# Mutating a minibinder against a bacterial cupin

The surface this binder covers is made mostly of loops, which mix exposed nonpolar side chains and backbone with acidic and basic groups. It belongs to a bacterial cupin type-2 domain-containing protein, and the binder is a largely helical chain of 88 residues. All structures and binding outcomes here are computed predictions, not laboratory measurements.

Target: MTYKKAISGELSDTAEDGGGILCIRGPKTNRGWNGIRYKTGMSANNVGARRLSMNVAIVPPGAVAYAHSHIDFEVMLYILEGRVRHEYGMDLEKVMDNQAGDFIFIKPGVPHEVINLSDTQPVVAVVARSDASEWENIEDYPSKRRPA

Starting design: QRRRRMSRANLEFIIRYLDAALAEAKSPEEREIYERLRAAYARILAREEGSDDAPYSPEDLEELRRLYREYASSPSSAVGRRLRRLRQ

A model of the two together, with the target as the first chain:
Amino acid sequence: MTYKKAISGELSDTAEDGGGILCIRGPKTNRGWNGIRYKTGMSANNVGARRLSMNVAIVPPGAVAYAHSHIDFEVMLYILEGRVRHEYGMDLEKVMDNQAGDFIFIKPGVPHEVINLSDTQPVVAVVARSDASEWENIEDYPSKRRPA
Amino acid sequence: QRRRRMSRANLEFIIRYLDAALAEAKSPEEREIYERLRAAYARILAREEGSDDAPYSPEDLEELRRLYREYASSPSSAVGRRLRRLRQ
């Protein structure tokens, strides 16, 4: 589990249980991973999800989510704020720039790196994953920008 | 205990992706690791033909993780060559 040491803050919030609808009130920024901050969302660990998870990723100004792969789950993103560069492919050779309003689908196994090109504005995105556990099947991939 | 599954469409996609990477590979070492990755995905794809998805075990996942790490660590990879040049 290569990512546990990067996680900081609280790992989950208690869901308000309304008897068939569960709610996590007002997301908090309570953990970090790979240069990204995450507001607590929903997963197996708090709402008992079995098939998917959802949270909010914040890429601070000037930050990079260093190269990684989601080996066995799908990722969908909706960008709420900011502009971001995805470098992707088996040698990170492909580039896609994205902005607020974009929906992004990342296929399992595709290595990618996420770069906030702004020195002043964060990138904020909703992240959905086809894995209820959120973290377990992510593998680092070498990055031209990852410190040695 | 329920086995995890990958969709056939996603398996077919990553195999085609690796075939494209093989066509552009810069060294025998890159070709070998891409071939091993492709073979690992192909073994999963071959299971339970006719279903929309295929099962995989924790051992399959650990093999895939190991193969991604091996490529990342290869001294002959484009990334590894770049990192060595930056140290000079």

The binder's first helix lies along target Met90 and the loop from Lys107 to Val110, while its second also reaches Met90. The third covers target Ile71, and the fourth meets the target's C-terminal stretch. Each trial mutates the working design, meaning the best so far, and is compared with it.

## Trial 1: Leu18Tyr/Ala21Phe

Leu18Tyr/Ala21Phe ranks far lower. Both original first-helix residues rest against target Met90, and with two aromatic rings in their place the binder cannot be positioned reliably. Crowding is a plausible cause, though either mutation could be responsible.

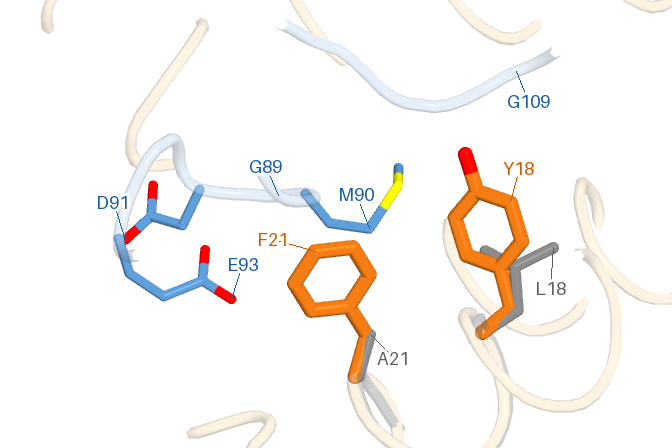
Leu18Tyr/Ala21Phe overlaid on the earlier pose, with old side chains gray, new ones orange, and target residues, including Met90 and Asp91, blue. In every panel, a dashed line is a polar contact in that particular model; only those that persist from model to model count as bonds in the text.

## Trial 2: Tyr68Ile

With Tyr68Ile, computed binding goes down. The third-helix tyrosine contacts target Ile71, Gly109, Glu139 and Tyr141, and hydrogen-bonds to the Gly109 backbone. Isoleucine keeps only Ile71, presumably because it lacks both the ring's reach and the hydroxyl.

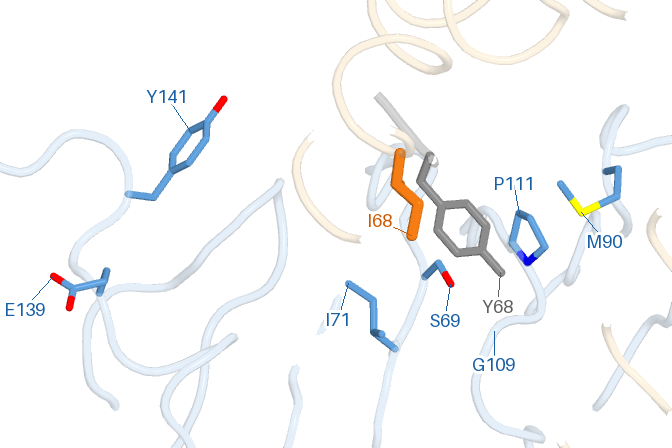
Tyr68Ile among target Ile71, Gly109, Glu139 and Tyr141.

## Trial 3: Phe13Gln

Phe13Gln is far less likely to bind, by the model. In the first helix, phenylalanine lies against target Lys107, whereas the glutamine variant has no dependable placement. Lysine has a long hydrocarbon stem, which may suit a ring better than a polar amide.

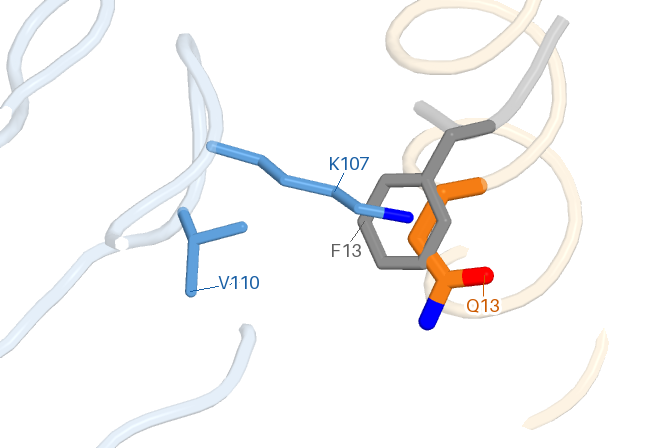
Phe13Gln beside target Lys107 and Val110.

## Trial 4: Met6Ile/Ala21Gly

Met6Ile/Ala21Gly is predicted to bind more weakly. Binder position 6, in a short strand, switches from target Asp72 to Pro108, while position 21 loses target Met90. Glycine removes a methyl group and tends to loosen helices, but the two effects cannot be separated.

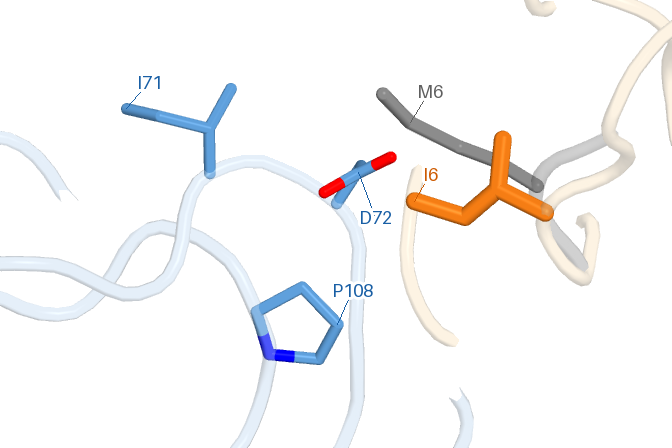
Met6Ile near target Ile71, Asp72 and Pro108.

## Trial 5: Ile14Met/Arg65Lys

Ile14Met/Arg65Lys ranks higher and becomes the working design. In the first helix, methionine keeps isoleucine's contact with target Gly109. In the third, lysine retains target Ile71 and the hydrogen bond to Asn137, and adds contact with acidic Glu139.

Nearby, binder Phe13 gains target Val110, and binder Asn10 trades hydrogen bonds with target Glu74 and Lys107 for one to the Pro108 backbone. The helices may settle more snugly, although neither mutation can be credited alone.

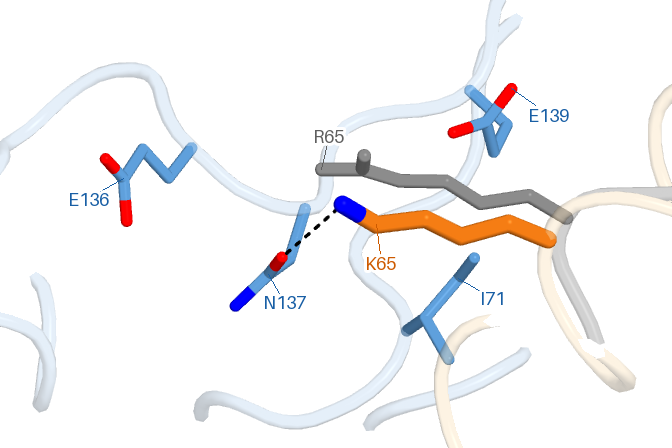
Arg65Lys with target Ile71, Asn137 and Glu139.

## Trial 6: Leu37Lys/Arg82Lys

Computed binding drops sharply with Leu37Lys/Arg82Lys. Second-helix Leu37 only grazes target Met90, while fourth-helix Arg82 forms salt bridges with target Glu87 and Glu113. The variant's placement is uncertain. A charge at 37 might disturb the binder's own packing, or lysine might not reproduce arginine's bridging.

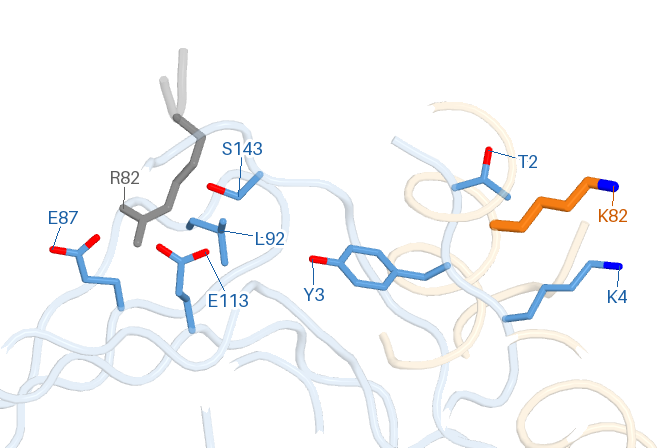
Arg82Lys overlaid on the earlier pose, near target Glu87, Leu92 and Glu113.

## Trial 7: Arg4Val

Arg4Val ranks lower. From the binder's N-terminal loop, arginine forms salt bridges with target Asp72 and Asp131, whereas valine makes no lasting contact. This acidic patch appears to favor a long, positive side chain.

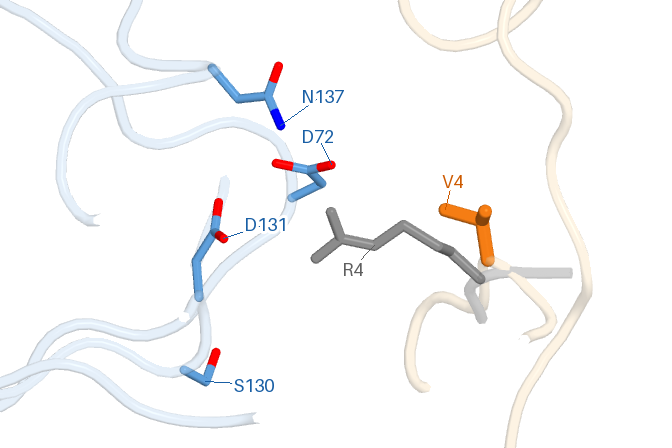
Arg4Val near target Asp72 and Asp131.

## Trial 8: Asn10Ser/Leu86Phe

The model finds Asn10Ser/Leu86Phe less likely to bind. The shorter serine loses asparagine's hydrogen bond to the target Pro108 backbone and scarcely reaches that residue. In the fourth helix, position 86 exchanges a glancing contact with target Arg145 for packing against Arg146. The lost bond is a plausible cause, but it is not tested alone.

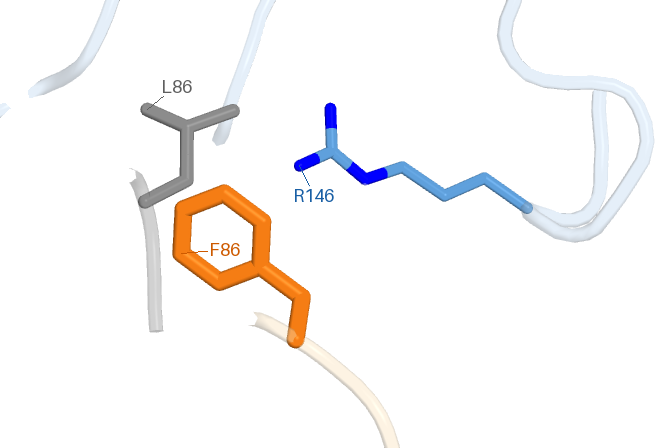
Leu86Phe beside target Arg146, with the old binder overlaid on the new pose.

## Trial 9: Phe13Glu

Phe13Glu is predicted to bind far more weakly. The ring sits against target Lys107 and Val110, and without it no convincing complex emerges. Glutamate could in principle pair with the lysine, but opposite charge seems a poor substitute for nonpolar contact here.

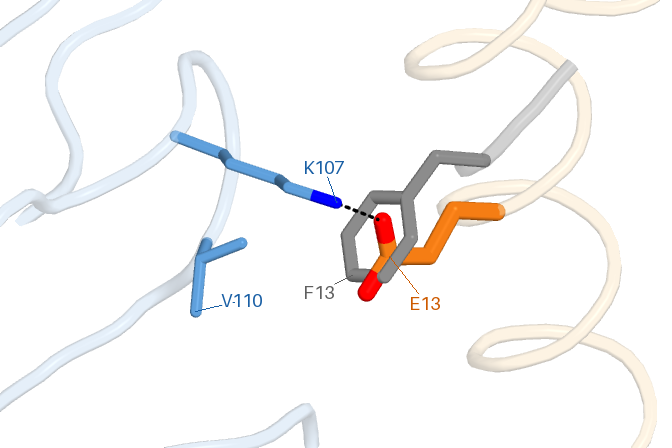
Phe13Glu with target Lys107 and Val110.

## Trial 10: Tyr17Leu/Arg81Gln

Tyr17Leu/Arg81Gln ranks about the same and is not kept. In the first helix, leucine holds target Met90 but gives up Gly89 and Val110. In the fourth, glutamine loses arginine's salt bridge to target Asp91. Binder Leu83 gains target Tyr66, yet the contacts do not clearly explain why the losses cost so little.

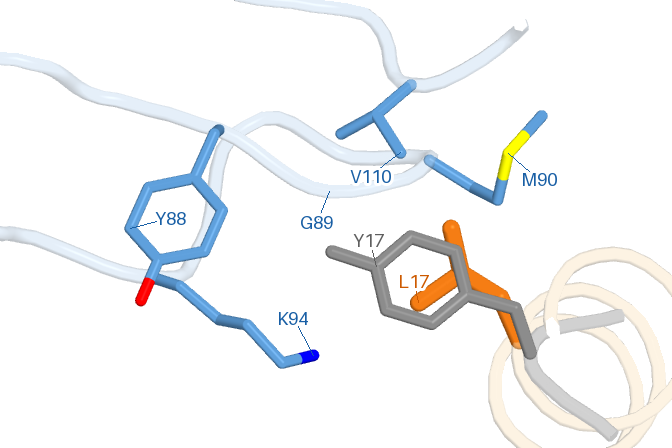
Tyr17Leu near target Gly89, Met90 and Val110.

## Trial 11: Val79Lys

Val79Lys leaves computed binding essentially unchanged, so the working design stays. This fourth-helix valine has no persistent target contact at this stage, while the longer lysine reaches target Ala67. An added contact need not bring a predicted gain.

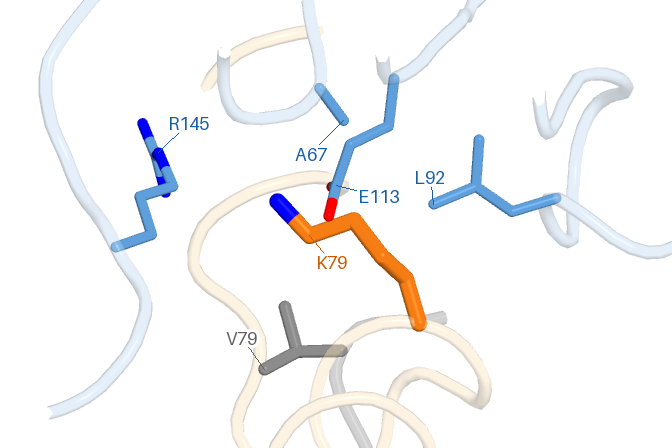
Val79Lys near target Ala67 and Glu113, with the old binder overlaid on the new pose.

## Trial 12: Phe13Asn

Phe13Asn ranks far lower. Asparagine still meets target Lys107 but loses Val110, and binder Tyr17 loses target Met90. Glutamine, glutamate and asparagine all fare badly here, suggesting that the site needs a broad nonpolar face.

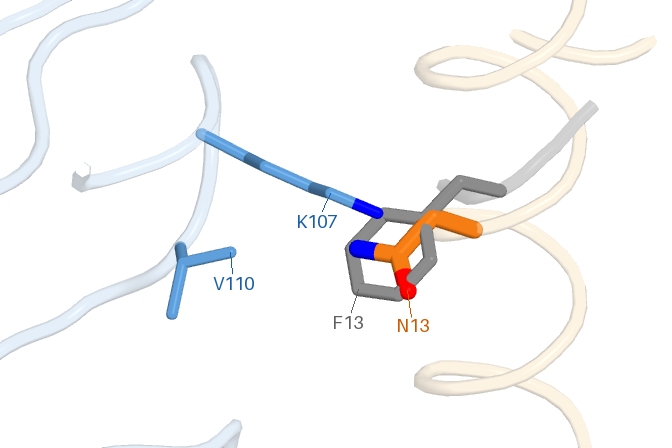
Phe13Asn next to target Lys107 and Val110.

## Trial 13: Tyr68His/Leu86Ala

Weaker binding is predicted for Tyr68His/Leu86Ala. Histidine stays against target Ile71 and Gly109, but hydrogen-bonds to Ser69 instead of the Gly109 backbone. Alanine at 86 gives up only a faint contact with target Arg145. Together with Tyr68Ile, this suggests that tyrosine's reach to the backbone matters, though position 86 may contribute.

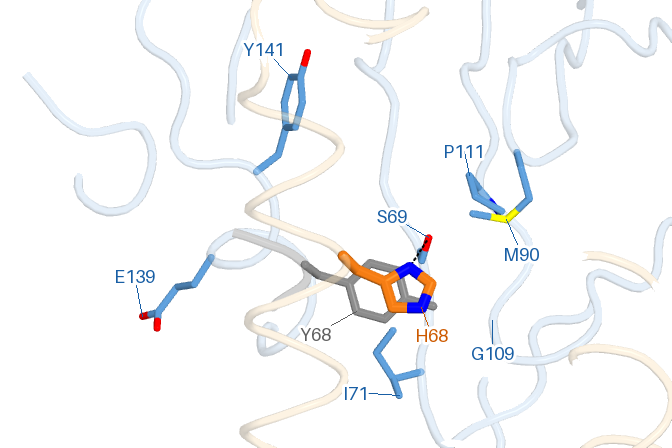
Tyr68His among target Ser69, Ile71 and Gly109.

## Trial 14: Arg82Asn/Arg87Trp

Arg82Asn/Arg87Trp is much less likely to bind, by the model. At binder position 82, salt bridges to target Glu87 and Glu113 and contact with Leu92 give way to a hydrogen bond with Glu113. Arg87, in the same helix, brushes target Lys144, Arg145 and Arg146, while tryptophan finds no stable partner. Lost charge pairing could explain the result, but Arg82 has not been mutated alone.

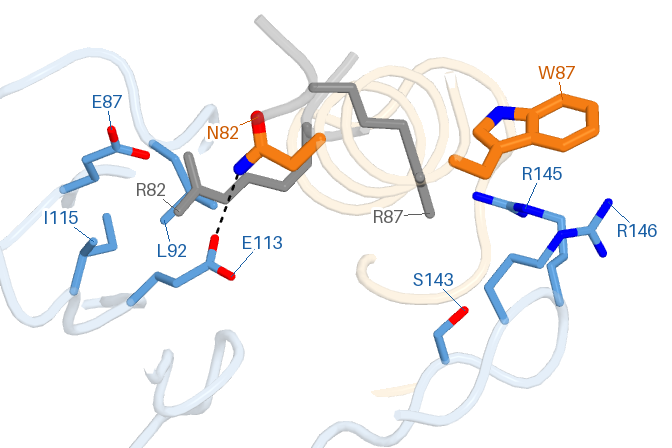
Arg82Asn/Arg87Trp with target Glu87, Leu92, Glu113, Arg145 and Arg146.

## Trial 15: Tyr34Leu

Tyr34Leu is predicted to bind more tightly and is carried forward. The second-helix tyrosine rests on target Met90, which leucine only skims. Elsewhere, binder Tyr68 gains target Pro111, and binder Tyr71 shifts its hydrogen bond from the target Met90 backbone to Asp91. The benefit may be indirect, with the smaller side chain letting the third helix fit better.

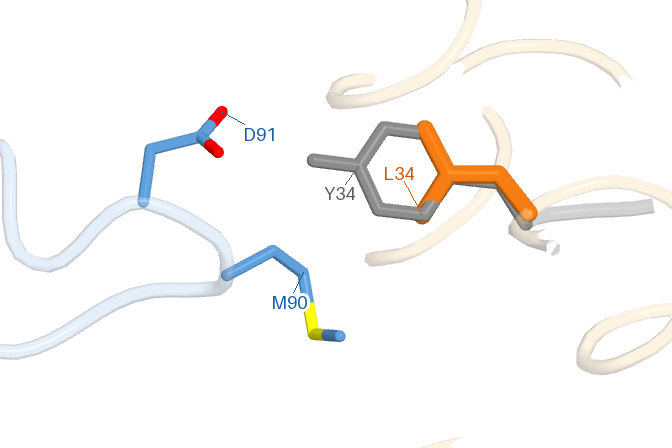
Tyr34Leu beside target Met90 and Asp91.

## Trial 16: Tyr68Trp/Tyr71Phe

With Tyr68Trp/Tyr71Phe, computed binding falls steeply. These third-helix tyrosines hydrogen-bond to the target's Gly109 backbone and Asp91, respectively, and the variant cannot be placed with confidence. Both hydroxyls disappear and position 68 grows bulkier, so lost bonds, crowding or both may be involved.

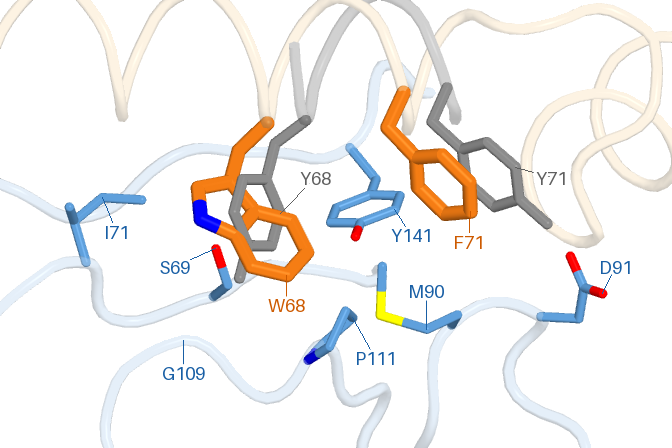
Tyr68Trp/Tyr71Phe near target Ile71, Met90, Asp91 and Gly109.

## The resulting design

The best design overall carries Ile14Met/Tyr34Leu/Arg65Lys. It ranks far higher than the start, and its interface is predicted with confidence.

Final design: QRRRRMSRANLEFMIRYLDAALAEAKSPEEREILERLRAAYARILAREEGSDDAPYSPEDLEELKRLYREYASSPSSAVGRRLRRLRQ

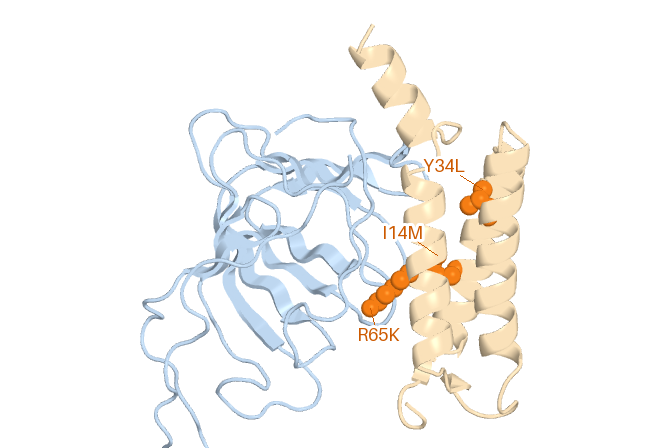
The whole final complex, with the target pale blue, the binder pale orange and the Ile14Met/Tyr34Leu/Arg65Lys side chains as orange spheres.

## What this target wants from a binder

The predictions favor two aromatic anchors: Phe13 against target Lys107 and Val110, and Tyr68 lying on target Ile71 while hydrogen-bonding to the Gly109 backbone. Around target Met90, they favor modest nonpolar side chains at binder positions 18, 21 and 34. Met14 and Lys65 are favored as a pair.

Among polar contacts, the clearest preference is for binder Arg4 beside target Asp72. Paired mutations give more tentative support to keeping binder Asn10 and Tyr71 for their hydrogen bonds. Binder Arg82 also seems worth keeping, although in the final model it lacks its earlier salt bridges and lies near the like-charged target Arg145. Binder positions 17, 79 and 81 tolerate the replacements tried.

The predictions argue against polar residues at 13, replacing tyrosine at 68, removing the positive side chain at 4, and placing large rings at 18 and 21 together.